# Substitutions in a minibinder for the PqqA peptide chaperone

A lone tryptophan lies near the C-terminus of the target, a PqqA peptide chaperone from Campylobacterales. It belonged to a binding site that spanned helices, strands and loops.

Target sequence: MHKEKLIAVNNHFQLQFEKAQDCFVLLYPEGMVQLNQSAGEIMNQCDGTKNFNQIVETLEKKFDMSGLEKDVEAFFTEAFERKWVNYVD

Starting 78-residue minibinder: SREELERQFRGGEDPVEGGSPWGEEIPPENVERMSEEELERSYRALERVRPKYPPEYRERHERSFRRLEELLEERRRR

A model of the two together, with the target as the first chain:
């Protein structure tokens, strides 16, 4: 994992918030991925302007939490494997 | 909520079905092997977002959505 590179949602997907279900979904033509709350919050930060460390810092500040690095790293390990996100540049 | 997020980040039980702790793919890859109940759950979930699909996805999504309808009808006849 390249922690210094900017991360964005893969443009094959459209991230949307579903109010009725109170969750984020990743839409693609044939279906969707219904994200749990933590995955949705991480993906919402993946707009191509932040690297891994900046995303962790943003989430820790937003939710007044600490020690998220390992959890967010575990998420991105799977998210990159499933191609939900990619590096910008 | 913050407490719920802490439980989820700490690797707690995933509230969504489908094998990934982070999210559920709907429909799952193996639609042909799904039961009537599983197909109906996928159909209802996609029905909720159907009108909100991006216009550029609409034709492909409608084709996939109709495939689910056909599979569900087939299961109901058996």
């Amino acid at each position: 994992m390249h922690k210094e590179k900017l991360i964005a949602v893969n443009n094959h997907f459209q991230l949307q918030f579903e109010k009725a279900q109170d969750c984020f979904v990743l839409l693609y033509p044939e279906g969707m991925v219904q994200l749990n709350q933590s995955a949705g919050e991480i993906m919402n930060q993946c707009d191509g302007t932040k690297n891994f460390n900046q995303i962790v810092e943003t989430l820790e500040k937003k939710f007044d939490m600490s020690g998220l690095e390992k959890d967010v790293e575990a998420f991105f390990t799977e998210a990159f494997e499933r191609k939900w996100v990619n590096y910008v540049d | 909520s913050r407490e719920e997020l802490e439980r989820q980040f700490r690797g707690g039980e995933d509230p969504v079905e489908g094998g990934s702790p982070w999210g559920e793919e709907i429909p799952p890859e193996n639609v042909e092997r799904m039961s009537e109940e599983e197909l109906e759950r996928s159909y209802r979930a996609l029905e909720r977002v159907r009108p909100k699909y991006p216009p550029e996805y609409r034709e492909r999504h409608e084709r996939s959505f109709r495939r689910l309808e056909e599979l569900l009808e087939e299961r109901r006849r058996r």

All structures and outcomes were computed rather than measured, with each effect judged by how a structure prediction model scored the interface.

Initially, the binder's first helix lay against target Gln37, Ser38 and Phe63, and binder Trp22 sat among target Ala39, Ala74, Phe75, Glu78 and Trp84. A short binder strand paired with target Met32 and Gln34, while the remaining helices flanked target Leu27 to Gly31. Each candidate was made from, and compared with, the incumbent, the best design so far.

## H61F

H61F, in the third helix, was predicted to strengthen binding. Histidine had hydrogen-bonded to the backbone of target Pro29, and phenylalanine did so through its own backbone. Binder Pro54 gained contact with target Leu27, and binder Ser64 bonded to the backbone of target Glu30. The nonpolar ring may have seated the helix more favorably. This candidate became the incumbent.

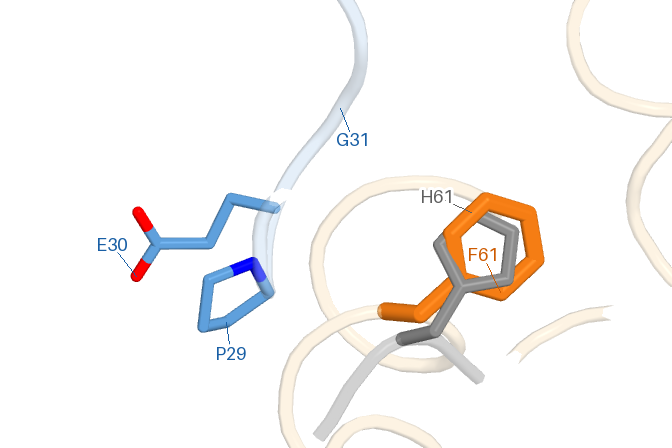
H61F is shown with the old side chain gray, the new one orange, and target Pro29, Glu30 and Gly31 blue. Here and below, any dashes link polar atoms that lie close in one sampled model; some don't hold up in repeat predictions, and the text doesn't count them.

## W22L and I26L

Together, W22L and I26L were far inferior by the score. The binder shifted, and Leu22 bonded through its backbone to target Tyr28, abandoning the tryptophan's pocket. Leu26 lost the strand pairing with target Met32. Either substitution could have been responsible.

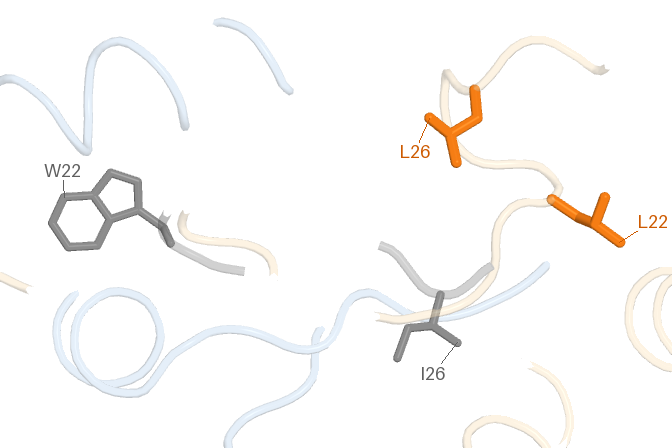
W22L and I26L are shown with the old binder laid onto the new pose.

## I26R and R60Y

The candidate carrying I26R and R60Y was predicted to bind much worse. In a shifted pose, Arg26 lost target Met32 and Gln34 and only grazed Arg82. Tyr60 still met target Pro29 but could not form the salt bridge to Glu30. A charge may suit the surface around Met32 poorly, although that effect was not isolated.

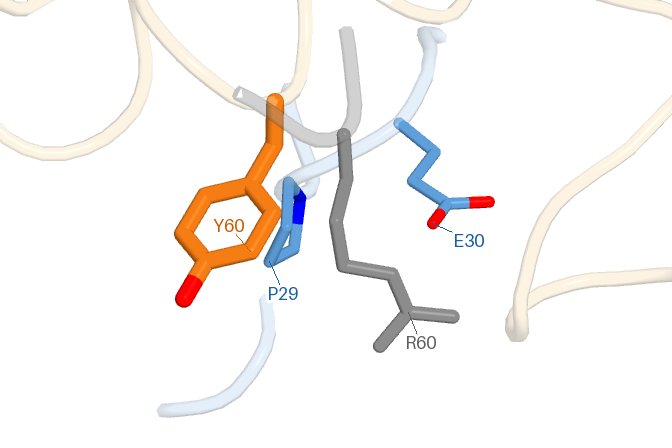
R60Y is shown beside target Pro29 and Glu30.

## G23A

G23A, in the binder's strand, left predicted binding about the same. The added methyl group rested against target Leu35 and Trp84, while binder Trp22 lost contact with Trp84. One contact may have offset another, and glycine was retained.

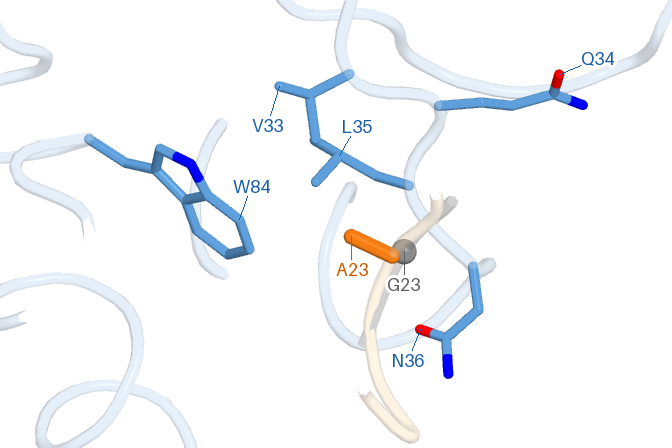
G23A is shown with target Val33 to Asn36 and Trp84.

## W22L and Y57E

With W22L and Y57E, the design was far less likely to bind, by the model. It could not be placed reliably, so its contacts were unknown. Both the pocket-filling tryptophan and a tyrosine covering target Leu27, Tyr28 and Pro29 had been removed.

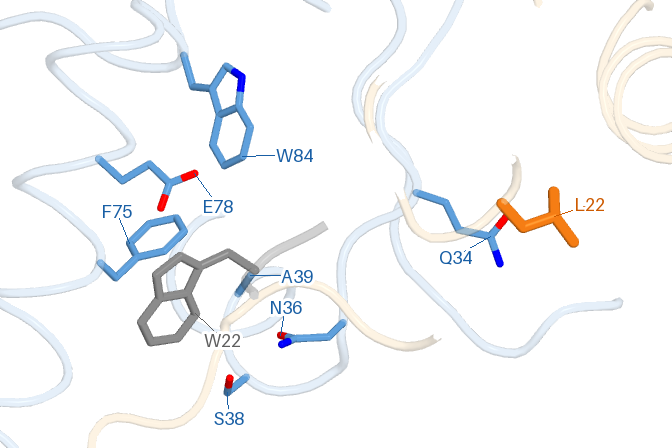
W22L is laid onto the earlier design's pose, near target Asn36, Ala39, Phe75, Glu78 and Trp84.

## A45E

A45E, in the second helix, was predicted to weaken binding greatly. Alanine had only brushed target Met32, and the variant had no dependable pose. The contacts did not explain the loss, though a larger, charged group may have been hard to accommodate there.

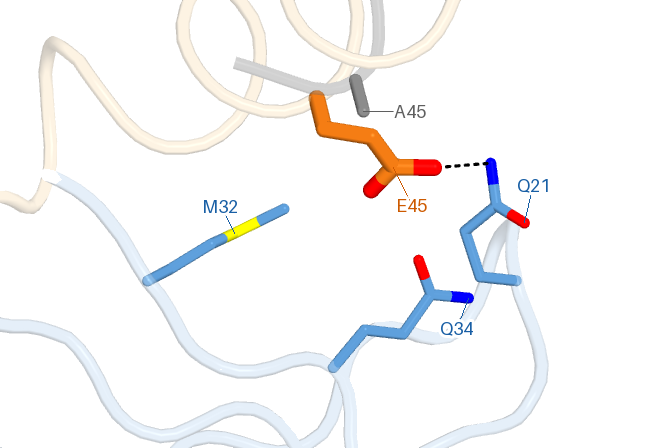
A45E is shown near target Gln21, Met32 and Gln34.

## E4D and S64R

The score was essentially unchanged by E4D and S64R. Binder position 4 remained at the fringe of target Gln37. Arg64 lay against target Glu30 but lost serine's hydrogen bond and formed no salt bridge, despite the opposite charges. Neither substitution was kept.

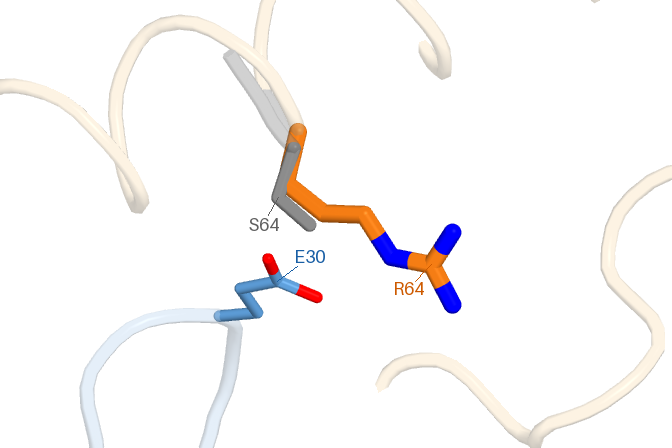
S64R is shown beside target Glu30.

## F61G

F61G proved far inferior by the score. The backbone bond to target Pro29 survived, but binder Arg48 and Pro54 parted from target Gln21 and Leu27, respectively. Glycine is flexible and a poor helix former, so the phenylalanine probably helped by supporting the binder's own shape.

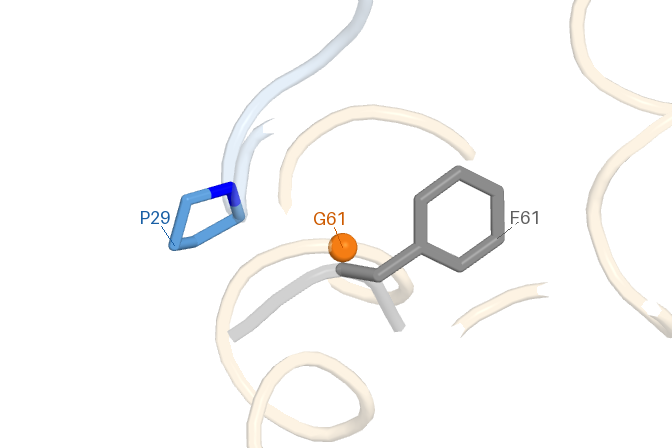
F61G is shown beside target Pro29.

## Y53Q and R60L

Much weaker binding was predicted for Y53Q with R60L. In the loop after the second helix, Gln53 still touched target Leu27 but lost tyrosine's hydrogen bonds to the Tyr28 and Gly31 backbones. Leu60 kept target Pro29 and gave up the Glu30 salt bridge. Glutamine may have lacked the reach and rigidity of tyrosine, but the two effects were not separated.

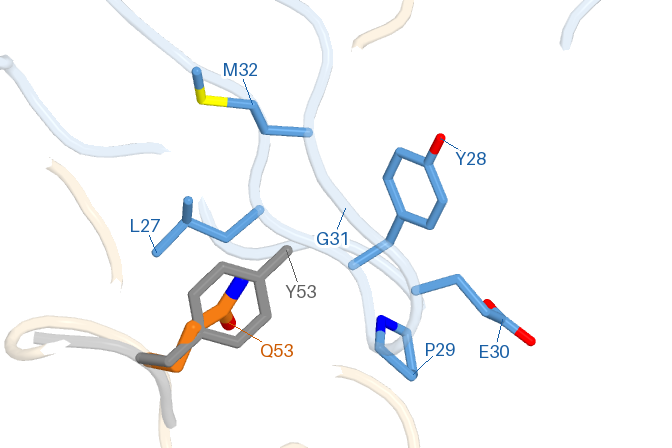
Y53Q is shown with target Leu27 to Met32.

## R60K

R60K scored about level with the incumbent and was not adopted. Lysine preserved the contact with target Pro29 without bridging to Glu30. That salt bridge therefore seemed dispensable, which pointed tentatively to binder positions 26 and 53 in the earlier paired losses.

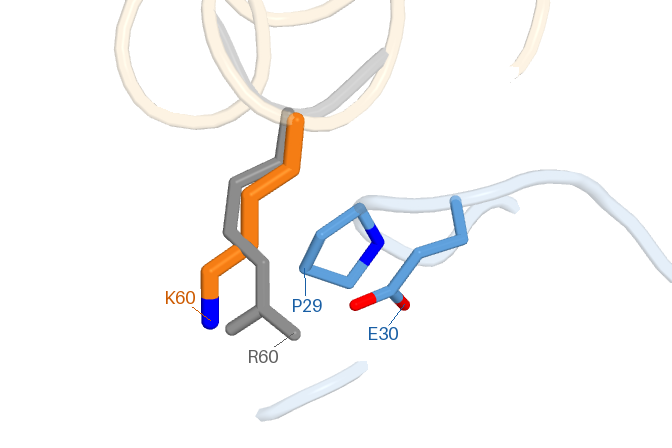
R60K is shown beside target Pro29 and Glu30.

## E24H

E24H made little difference to predicted binding, and glutamate stayed. Histidine leaned on target Gln34 and maintained the backbone bond to it, while binder Glu25 lost its salt bridge to target Arg82. Strand pairing uses main-chain atoms, which may explain the tolerance.

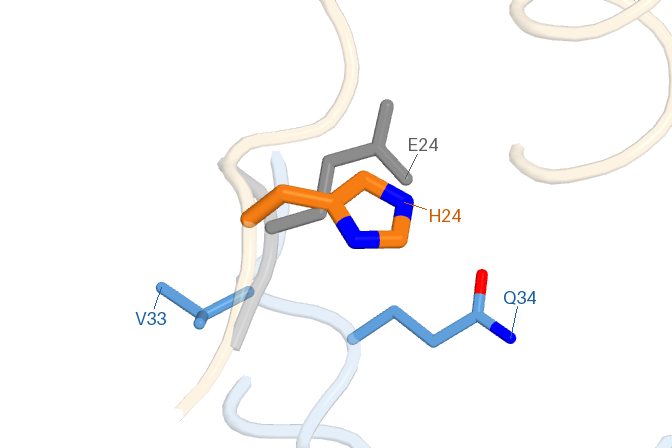
E24H is shown with target Val33 and Gln34.

## R10K

After R10K, the design was about as likely to bind, by the model. Arginine, in the first helix, had bonded to the backbones of target Ser66 and Gly67, whereas lysine found no lasting partner. Those bonds apparently contributed little, and the incumbent stood.

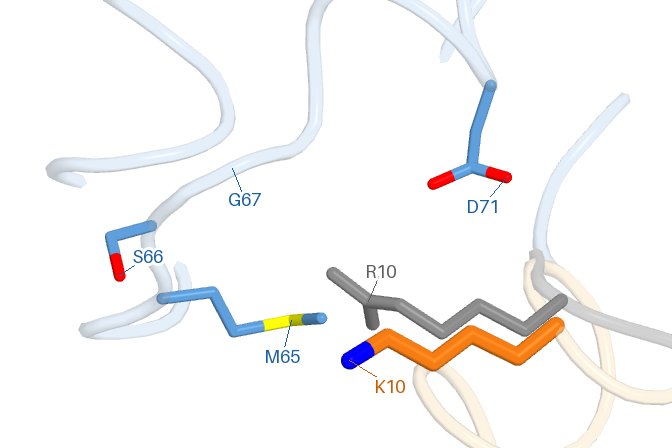
R10K is shown near target Met65, Ser66, Gly67 and Asp71.

## E6A and K52Q

Combining E6A with K52Q was roughly neutral by the score. The shorter Ala6 largely withdrew from target Met65. Binder Lys52 only skimmed target Gln16 and Glu18 in the incumbent, as did its replacement. Both positions appeared peripheral, and neither substitution was carried forward.

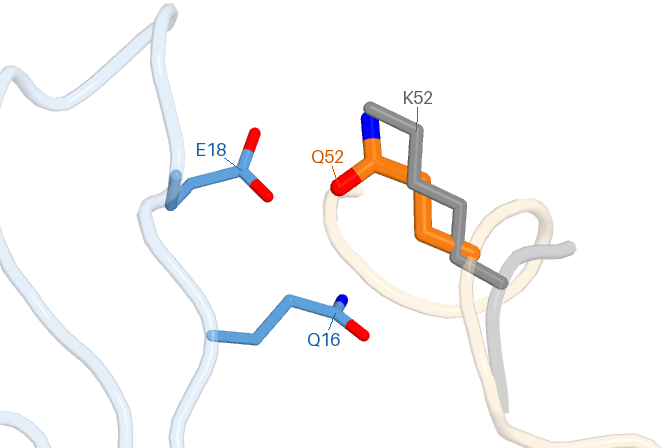
K52Q is shown near target Gln16 and Glu18.

## W22L and L46F

W22L paired with L46F was predicted to bind far worse. No trustworthy pose emerged to show whether Phe46 preserved leucine's contact with target Met32. Every candidate containing W22L had fared badly, casting suspicion on that substitution without isolating it.

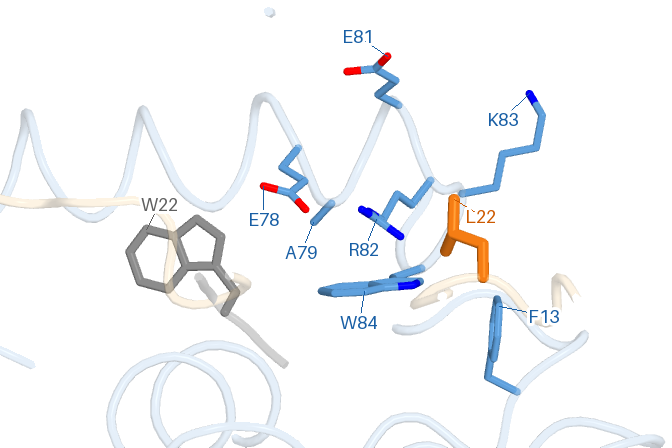
W22L is laid onto the earlier design's pose, near target Phe13, Glu78, Arg82 and Trp84.

## F9M and E25D

The candidate with F9M and E25D was superior by the score and became the incumbent. Met9 retained target Ser38 and Asp71 but relinquished Ile42 and Leu68. Asp25 kept the salt bridge to target Arg82 and added a hydrogen bond to Tyr28. The shorter acid may have secured the strand, but neither substitution could be credited alone.

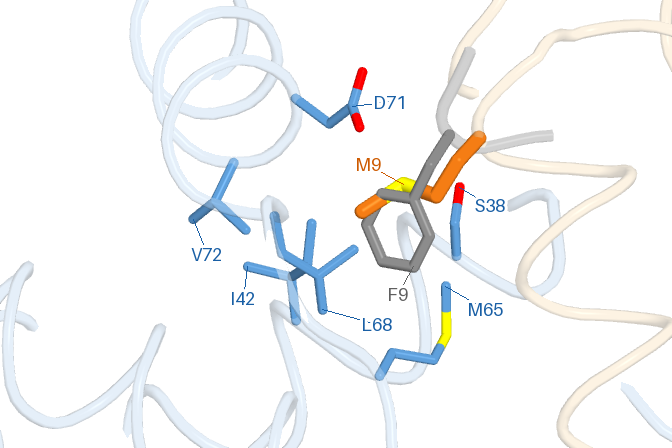
F9M is shown among target Ser38, Ile42, Leu68 and Asp71.

## P54F

P54F was predicted to weaken binding sharply. Phenylalanine kept proline's contact with target Gln14 but lost Leu27, as did binder Tyr57. Proline's constrained backbone had probably shaped the loop leading into the third helix.

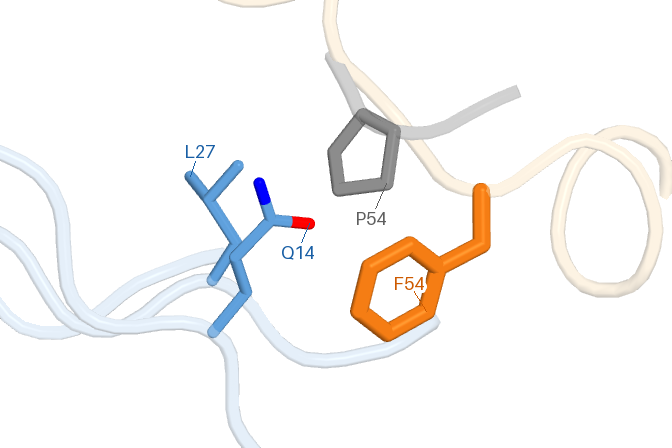
P54F is shown beside target Gln14 and Leu27.

## W22A

By the model, W22A made the design far less likely to bind. The pose moved, the backbone bond to target Asn36 vanished, and Ala22 scarcely reached target Glu30 and Gly31. Binder Ser20 and Pro21 also lost their hydrogen bonds. This single substitution suggested that the large indole ring anchored the whole loop.

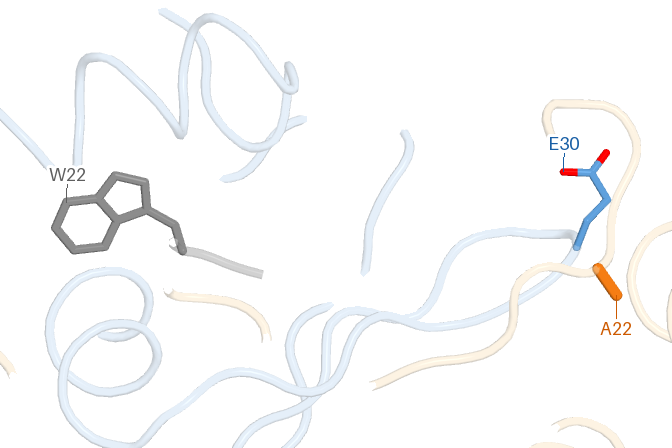
W22A is shown near target Glu30, with the old binder laid onto the new pose.

## Y57E

Y57E alone was far inferior by the score, and its placement was uncertain. Tyrosine had covered target Leu27, Tyr28 and Pro29 while bonding to the His12 backbone. A carboxylate was presumably a poor replacement on that largely nonpolar patch.

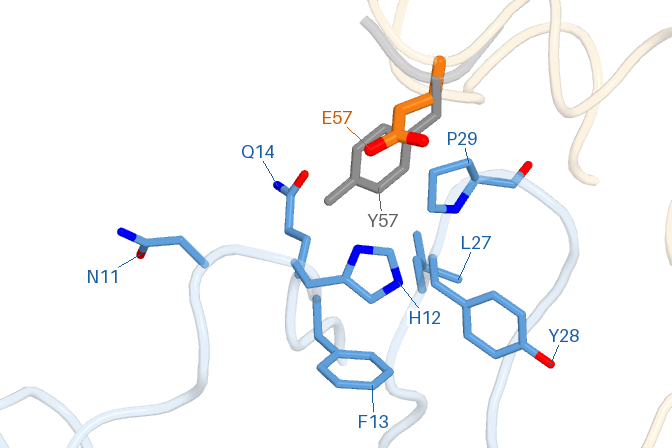
Y57E is laid onto the earlier design's pose, near target His12, Leu27, Tyr28 and Pro29.

## The resulting design

The best design carried F9M, E25D and H61F. It had a confidently modelled interface and was predicted to bind better than the starting design.

Final sequence: SREELERQMRGGEDPVEGGSPWGEDIPPENVERMSEEELERSYRALERVRPKYPPEYRERFERSFRRLEELLEERRRR

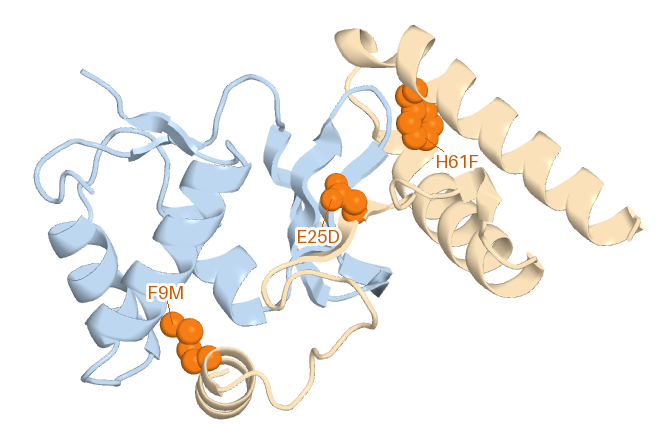
The final complex is shown with the target pale blue, the binder pale orange, and the F9M, E25D and H61F side chains as orange spheres.

## What the predictions favored

The predictions favored tryptophan at binder position 22, against target Phe75 and Trp84, and tyrosine at 57, over target Leu27 to Pro29. Proline at 54 and phenylalanine at 61 seemed to support this arrangement, and alanine was preferred to glutamate at 45. Less direct evidence, from paired substitutions, supported nonpolar Ile26 on the binder's strand, hydrogen-bonding Tyr53, and Met9 together with Asp25.

Binder positions 4, 6, 10, 23, 24, 52 and 64 tolerated the substitutions tried, and 60 accepted lysine. By the model, the changes to avoid were shrinking the side chain at 22, placing an acid at 45 or 57, introducing glycine at 61, and exchanging Pro54 for a bulky aromatic residue.